Designing a minibinder for the chaperone HybE

How can a small helical protein grip a surface that mixes oily rings, exposed backbone and charged side chains? Covering nonpolar groups releases water, but burying a polar group without a partner is costly. The [NiFe]-hydrogenase assembly chaperone HybE from Exilibacterium tricleocarpae poses this problem to a 70-residue minibinder.

Target sequence: MVADMTKAVGELESCFRQIQQQRMRDMPILNKALQVAAVGFHPWREFWMGVLITPWFANLVLLPAAAGAGTLPAPGSSASFAFPAGRFTFISAREAGIGTFLSCSLLSPVFELRTQQQAEEMAREAIRTIMRSHTANRSDNGTHDAVPDKISRRRFLARLAASDTDAAATADKRSDRL

Starting binder: SKEDKKYKKLLKKQEKELNKFLDKYEKKNPKAYKKMRKFIAKKAKEGKPFPLLQLEDFKDIIDYYFKKNK

Modelled complex:
């Protein structure tokens, strides 16, 4: 399972590096401080789950963990999943070389991220927050949007990246005794 | 193929909505407006999806682009 995940994640990264070179070359607003990187991928249910960072997005990604691991909706269709932090809606996508997978926007545009290290720390923090936070339950009047859409999520994650990434990046650099 | 036709329809719908959103910048910066319209039209003609960019993500990118271009 983990060995297969490493290969699938590597193929995901290679796919989006090719996309950057071939389909996004003249995109007016790429964040040149960022590179394609898959961050924090781990098994979750029938998927390998993590964050894909590129110069134009940071998205939560669900890759099918095994051949025939459930039927994904047709590309362009959506699927929702419950996480400890709430319910997230994913859009099905298909790319050559990696097949069909699910994606949910976390941060777009990614221009407020100033370094790759900051972006990768934000991604790790986002995963931890999504998988841990389950007490934000019922602050509403009858609408149970437990998980805000990407605009609210984006602002939340950008604030965490500006604050926690500095502290976490320093801690990572100073993991000297471990 | 069927899936390519479905994506092509989606891209055309997104192009229409992006151009409508972009219209707010036409008077403020006509030069950048024309460039962005040409870019969007070129990508729609190629019939390929904007890779993992949702419509709202692209709107945020457009707003940022015009903030950076006078």
């Amino acid at each position: 399972m983990v060995a297969d995940m490493t290969k699938a994640v590597g193929e995901l990264e290679s796919c989006f590096r090719q996309i950057q070179q071939q389909r996004m070359r003249d995109m007016p607003i790429l964040n040149k401080a960022l590179q394609v990187a898959a961050v924090g991928f781990h098994p979750w249910r029938e998927f390998w789950m993590g964050v894909l960072i590129t110069p134009w997005f940071a998205n939560l990604v669900l890759l099918p963990a095994a051949a025939g691991a459930g039927t994904l909706p047709a590309p362009g269709s959506s699927a929702s999943f419950a996480f400890p932090a709430g319910r997230f809606t994913f859009i099905s996508a298909r790319e050559a070389g990696i097949g069909t997978f699910l994606s949910c926007s976390l941060l777009s545009p990614v221009f407020e991220l100033r370094t790759q290290q900051q972006a990768e720390e934000m991604a790790r923090e986002a995963i931890r927050t999504i998988m841990r936070s389950h007490t934000a339950n019922r602050s509403d009047n009858g609408t149970h949007d437990a998980v805000p859409d990407k605009i609210s999520r984006r602002r939340f994650l950008a604030r965490l990246a500006a604050s926690d990434t500095d502290a976490a990046a320093t801690a990572d650099k100073r993991s000297d005794r471990l | 193929s069927k899936e390519d036709k479905k994506y092509k329809k989606l891209l055309k719908k997104q192009e229409k909505e992006l151009n409508k959103f972009l219209d707010k910048y036409e008077k403020k910066n006509p030069k950048a407006y024309k460039k962005m319209r040409k870019f969007i039209a070129k990508k729609a003609k190629e019939g390929k999806p904007f890779p993992l960019l949702q419509l709202e993500d692209f709107k945020d990118i457009i707003d940022y682009y015009f903030k950076k271009n006078k």

Every structure and outcome here is computed, and none comes from a laboratory measurement. Each round makes replacements in the parent, the best binder so far.

1. Would you keep p.Glu56Gln with p.Ile61Thr? Prediction: either way, binding holds level. In helix 3, Glu56 only grazes target Lys150, and glutamine finds no steady partner. Thr61 retains isoleucine's contact with target Ile29 and trades Pro109 for Phe111 as the pose shifts. Threonine's similarly branched shape may explain the tolerance. The parent stays.

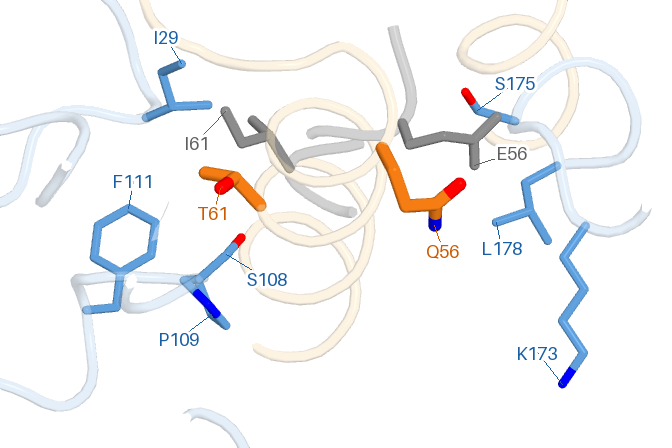
Replacements p.Ile61Thr and p.Glu56Gln with target Ile29, Pro109 and Phe111; in close-ups, old side chains are gray, new ones orange and target residues blue. In every panel, a dashed line is a polar contact in that particular model; a bond that most other predictions lack is treated as absent in the text.

2. Does p.Lys43Glu lower affinity? Prediction: no, it raises it. In helix 2, Lys43 hydrogen-bonds to the backbone of target Arg23, whereas glutamate forms a salt bridge with that arginine. Turning a like charge into an opposite one probably helps, though the pose also shifts, bringing binder Leu10 against target Gly76. This variant becomes the parent.

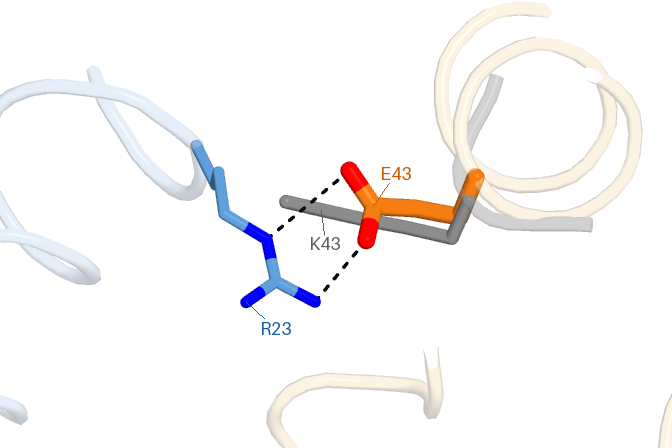
Replacement p.Lys43Glu with target Arg23, the old binder laid onto the new pose.

3. Is p.Leu53His positive, negative or null for affinity? Prediction: negative, most likely. Leu53, in the loop between helices 2 and 3, rests against target Phe57; histidine meets Ala93 instead. The more polar ring seems a poorer cover for this aromatic surface, and the parent stands.

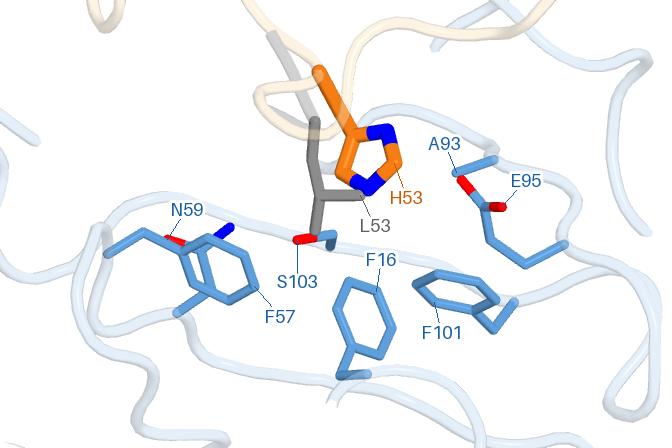
Replacement p.Leu53His with target Phe57 and Ala93.

4. Keep or drop p.Leu52Asp with p.Asp57His? Prediction: drop them; binding suffers greatly. The loop's Leu52 lies against target Trp56 and Phe57, while aspartate merely brushes Phe57 and Asn59. In helix 3, His57 preserves the hydrogen bond to target Ser105 but loses the salt bridge to Arg154. A charge beside aromatic rings is a plausible cost, but either replacement could contribute.

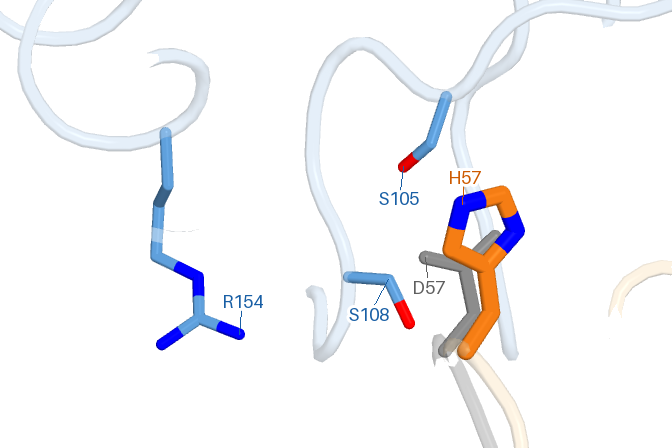
Replacement p.Asp57His with target Ser105, Ser108 and Arg154.

5. Does binding fall with p.Leu52Phe and p.Tyr64Ile? Prediction: yes, it falls. Phe52 gives up leucine's contacts with target Trp56 and Phe57 and just skims Asn59. In helix 3, Ile64 meets target Pro109 and Phe111 as tyrosine does. A poor fit for the bulky ring at 52 is a reasonable, unproven suspicion. Neither is kept.

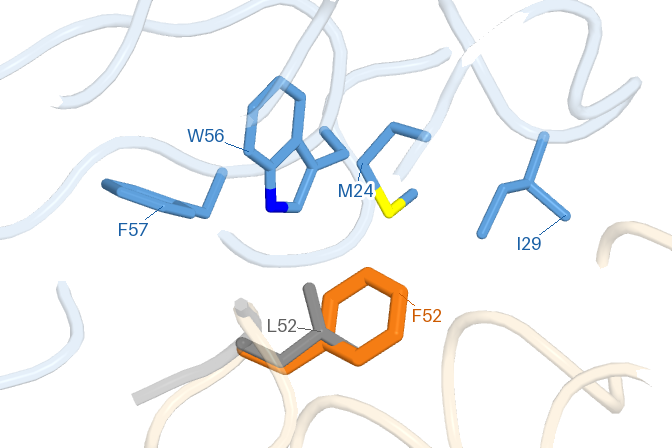
Replacement p.Leu52Phe with target Trp56 and Phe57.

6. How would you rate p.Phe39Trp with p.Asp60Pro? Prediction: null, most likely. In helix 2, Trp39 covers target Met24 and Met27 as phenylalanine does, and hydrogen-bonds to the Arg23 backbone. In helix 3, Pro60 forfeits the salt bridge to target Arg154, and binder Asp57 loses its bond to Ser105. Gains and losses may cancel, and the parent remains.

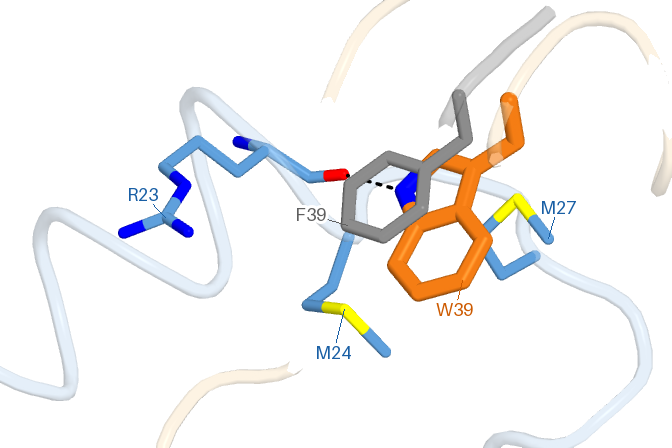
Replacement p.Phe39Trp with target Arg23, Met24 and Met27.

7. Would you keep p.Tyr7Arg with p.Phe39Met? Prediction: drop them; binding weakens. In helix 1, Tyr7 spans target Pro75 and Gly76, but arginine reaches only Pro75. Met39 retains target Met27 and gains Pro28 while losing Arg23 and Met24. Broad rings may cover these surfaces better than flexible chains, though the two effects cannot be separated.

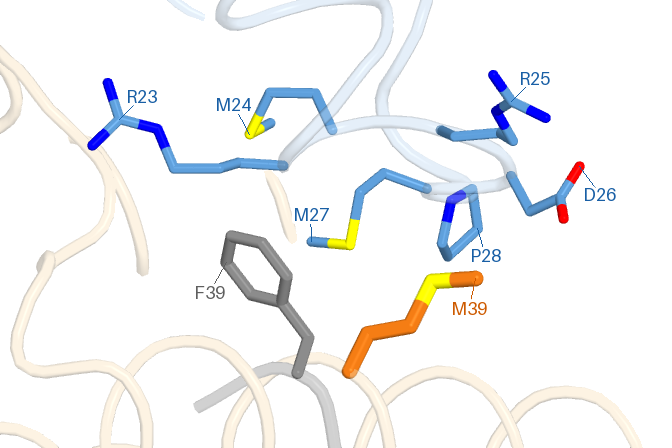
Replacement p.Phe39Met with target Arg23, Met24, Met27 and Pro28.

8. Does p.Leu52Lys reduce binding? Prediction: yes, sharply. Leucine sits against target Trp56 and Phe57; with lysine, no reliable bound arrangement emerges, so new contacts cannot be read. Together with the aspartate variant, this suggests that the aromatic patch dislikes either charge here. The parent stays.

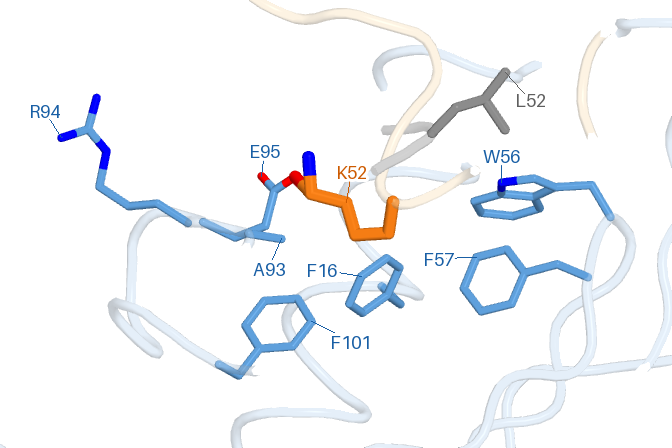
Replacement p.Leu52Lys with target Phe16, Trp56, Phe57 and Phe101.

9. Is p.Asp60Gln positive, negative or null? Prediction: probably null. The salt bridge to target Arg154 gives way to glancing contacts with Ser108, Pro109 and Arg154. That bridge appears dispensable, perhaps because water competes well for both charges. The parent is unchanged.

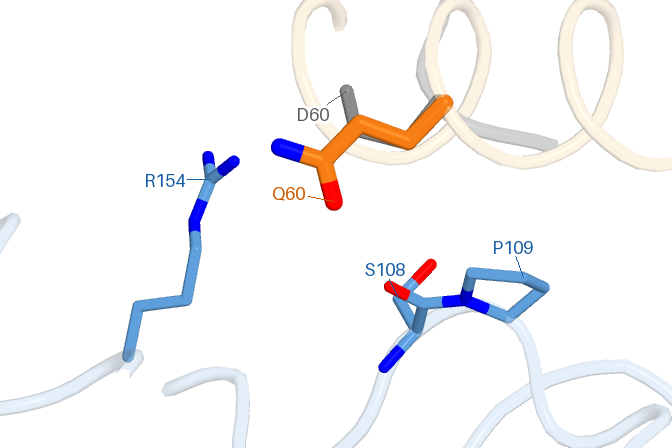
Replacement p.Asp60Gln with target Ser108, Pro109 and Arg154.

10. Keep or drop p.Ile61Phe? Prediction: drop it; binding suffers. Phenylalanine retains isoleucine's partners, target Ile29 and Pro109, and adds Pro28 and Phe111. The contacts alone do not explain the loss, though the ring may crowd a space suited to a compact side chain.

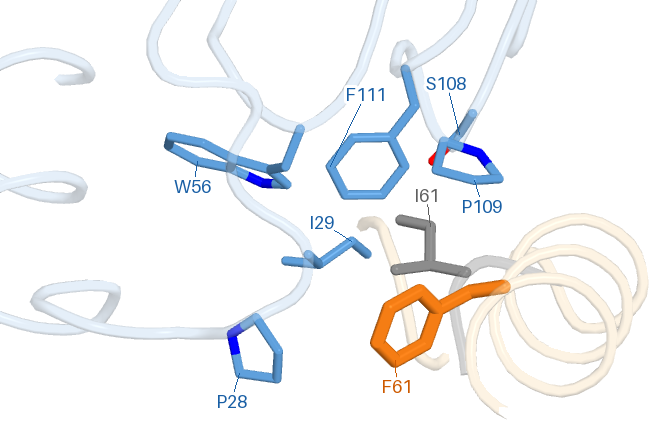
Replacement p.Ile61Phe with target Pro28, Ile29, Pro109 and Phe111.

11. Does affinity decline with p.Tyr64His? Prediction: no, it stays level. Histidine lies against target Pro109 and Phe111 just as tyrosine does, so a smaller, more polar ring seems sufficient here. The parent keeps its tyrosine.

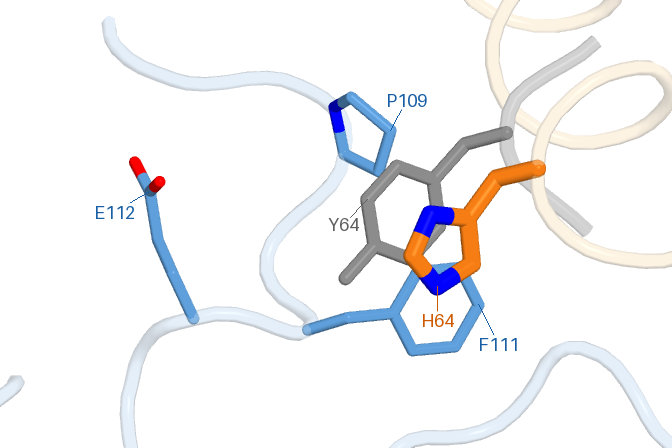
Replacement p.Tyr64His with target Pro109, Phe111 and Glu112.

12. How do p.Met36Leu and p.Pro51Ala rate for affinity? Prediction: strongly positive, most likely. In helix 2, Met36 hardly reaches target Met27, Pro28 and Ile29, whereas leucine nestles against them. In the loop, Ala51 loses proline's contact with target Ile19 but keeps Met24 and Trp56, including the backbone hydrogen bond to Trp56. Tighter nonpolar packing is a plausible explanation, but neither replacement is tested alone. Both enter the new parent.

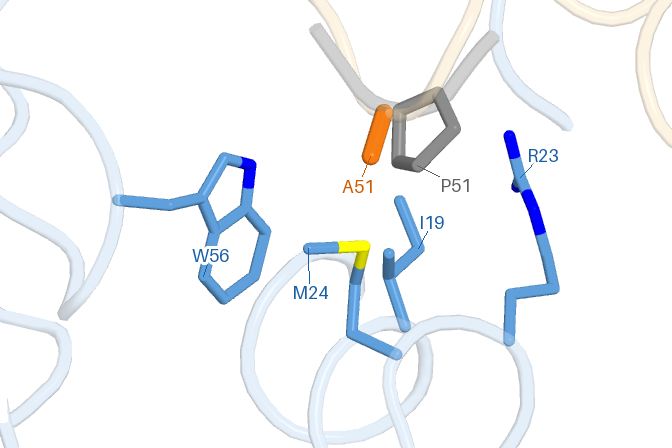
Replacement p.Pro51Ala with target Ile19, Met24 and Trp56.

13. Would you keep p.Ile61Asn? Prediction: drop it; binding suffers severely. Isoleucine now fits among target Ile29, Pro109 and Phe111, and the asparagine variant has no dependable placement on the target. An amide probably pays dearly to shed water here, and it lacks the methyl group and branching near the backbone that threonine retains.

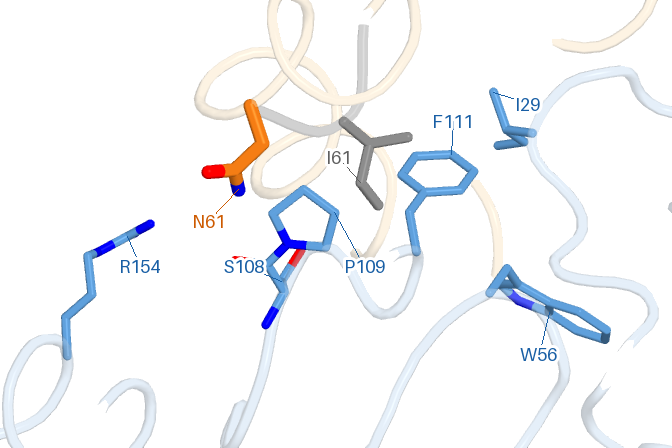
Replacement p.Ile61Asn laid onto the earlier design's pose, with target Ile29, Pro109 and Phe111.

14. Is binding weaker after p.Asp4Gly? Prediction: no, it is about the same. Asp4, early in helix 1, forms a salt bridge with target Arg94, and glycine makes no lasting contact. This charge pair seems to contribute little. The parent carries on.

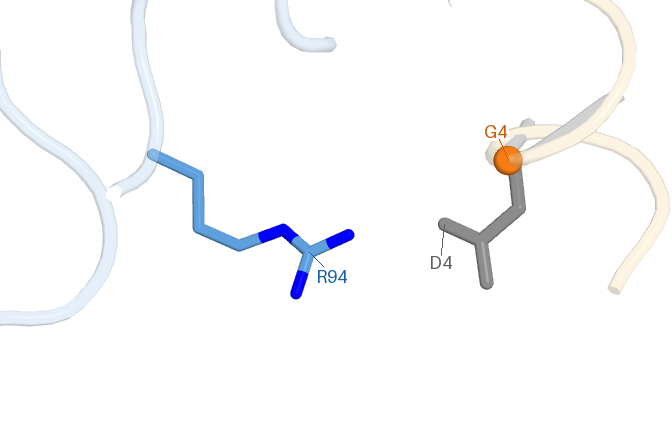
Replacement p.Asp4Gly with target Arg94.

15. Are p.Leu52Gly and p.Asp60Tyr together positive, negative or null? Prediction: positive, most likely. Gly52 gives up leucine's contacts with target Phe16, Phe57 and Phe101 but makes a backbone hydrogen bond to Asn59. Tyr60 trades the Arg154 salt bridge for packing against target Ser108 and Pro109. Binder Glu3 and Tyr7 also gain polar contacts with target Arg94. Glycine may let the loop settle without adding charge or bulk, while tyrosine covers more surface; the credit cannot be divided. This variant becomes the parent.

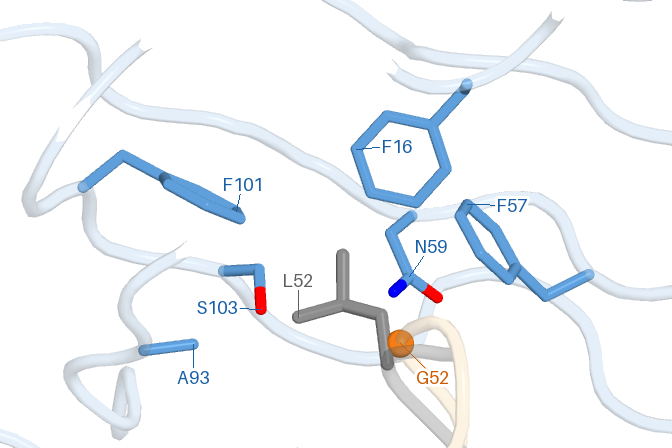
Replacement p.Leu52Gly with target Phe16, Phe57, Asn59 and Phe101.

16. Keep or drop p.Lys48Glu with p.Asp57Thr? Prediction: either way, binding hardly moves. The loop's Lys48 sits near the like charge of target Arg23; glutamate bridges to that arginine but approaches negative Glu95. Thr57 keeps the hydrogen bond to target Ser105 and meets Leu107, losing Ser108 and the Arg154 bridge. These trades may balance, and the parent stays.

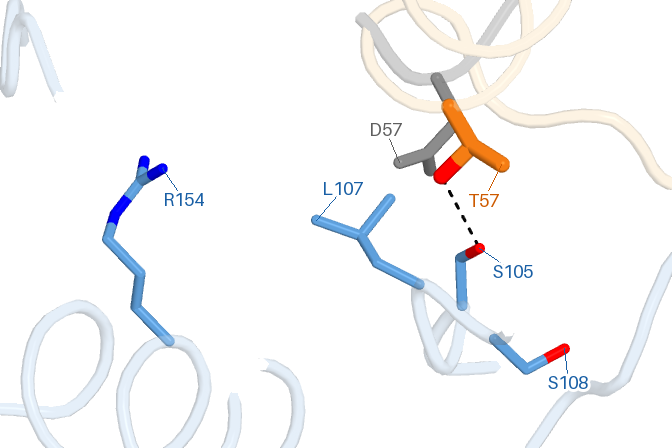
Replacement p.Asp57Thr with target Ser105, Leu107, Ser108 and Arg154.

17. Does binding go down with p.Ala51Leu and p.Leu53Arg? Prediction: yes, steeply. Ala51 touches target Met24 and Trp56, with a backbone bond to the latter, and Leu53 also leans on Trp56. Neither new residue holds a stable contact, and helices 1 and 2 lose contacts too. Bulk at 51, charge at 53 or both may unseat the loop. The pair is discarded.

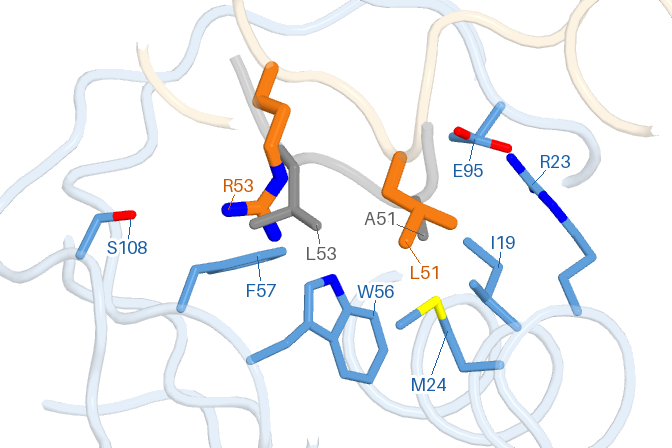
Replacements p.Ala51Leu and p.Leu53Arg with target Met24, Trp56 and Phe57.

The best design is the parent from round 15, carrying p.Met36Leu, p.Lys43Glu, p.Pro51Ala, p.Leu52Gly and p.Asp60Tyr. It is predicted to bind far better than the starting binder, with a confidently modelled interface.

Final binder: SKEDKKYKKLLKKQEKELNKFLDKYEKKNPKAYKKLRKFIAKEAKEGKPFAGLQLEDFKYIIDYYFKKNK

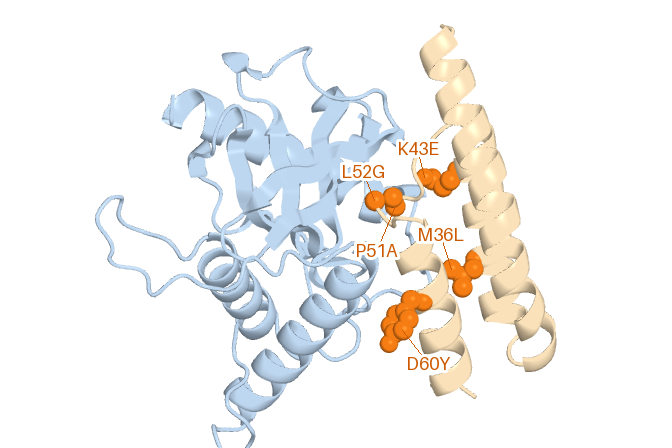
The whole final complex, with the target pale blue, the binder pale orange and side chains that differ from the start as orange spheres.

What does this target want? The predictions favor a close-fitting binder loop, with small Ala51 and Gly52 making backbone bonds to target Trp56 and Asn59, and nonpolar Leu53 beside them. Around target Met27, Pro28, Ile29, Pro109 and Phe111, they favor binder Leu36 and a compact, branched residue such as Ile61. Rings suit binder positions 7, 39, 60 and 64, although much of the evidence for these and for the loop comes from paired replacements.

Among polar contacts, the predictions favor binder Glu43 opposite target Arg23 and accept aspartate or threonine at 57 bonding to Ser105, while salt bridges from binder positions 4 and 60 appear optional. They argue against charge or a bulky ring at 52, histidine at 53, leucine at 51 combined with arginine at 53, and phenylalanine or asparagine at 61.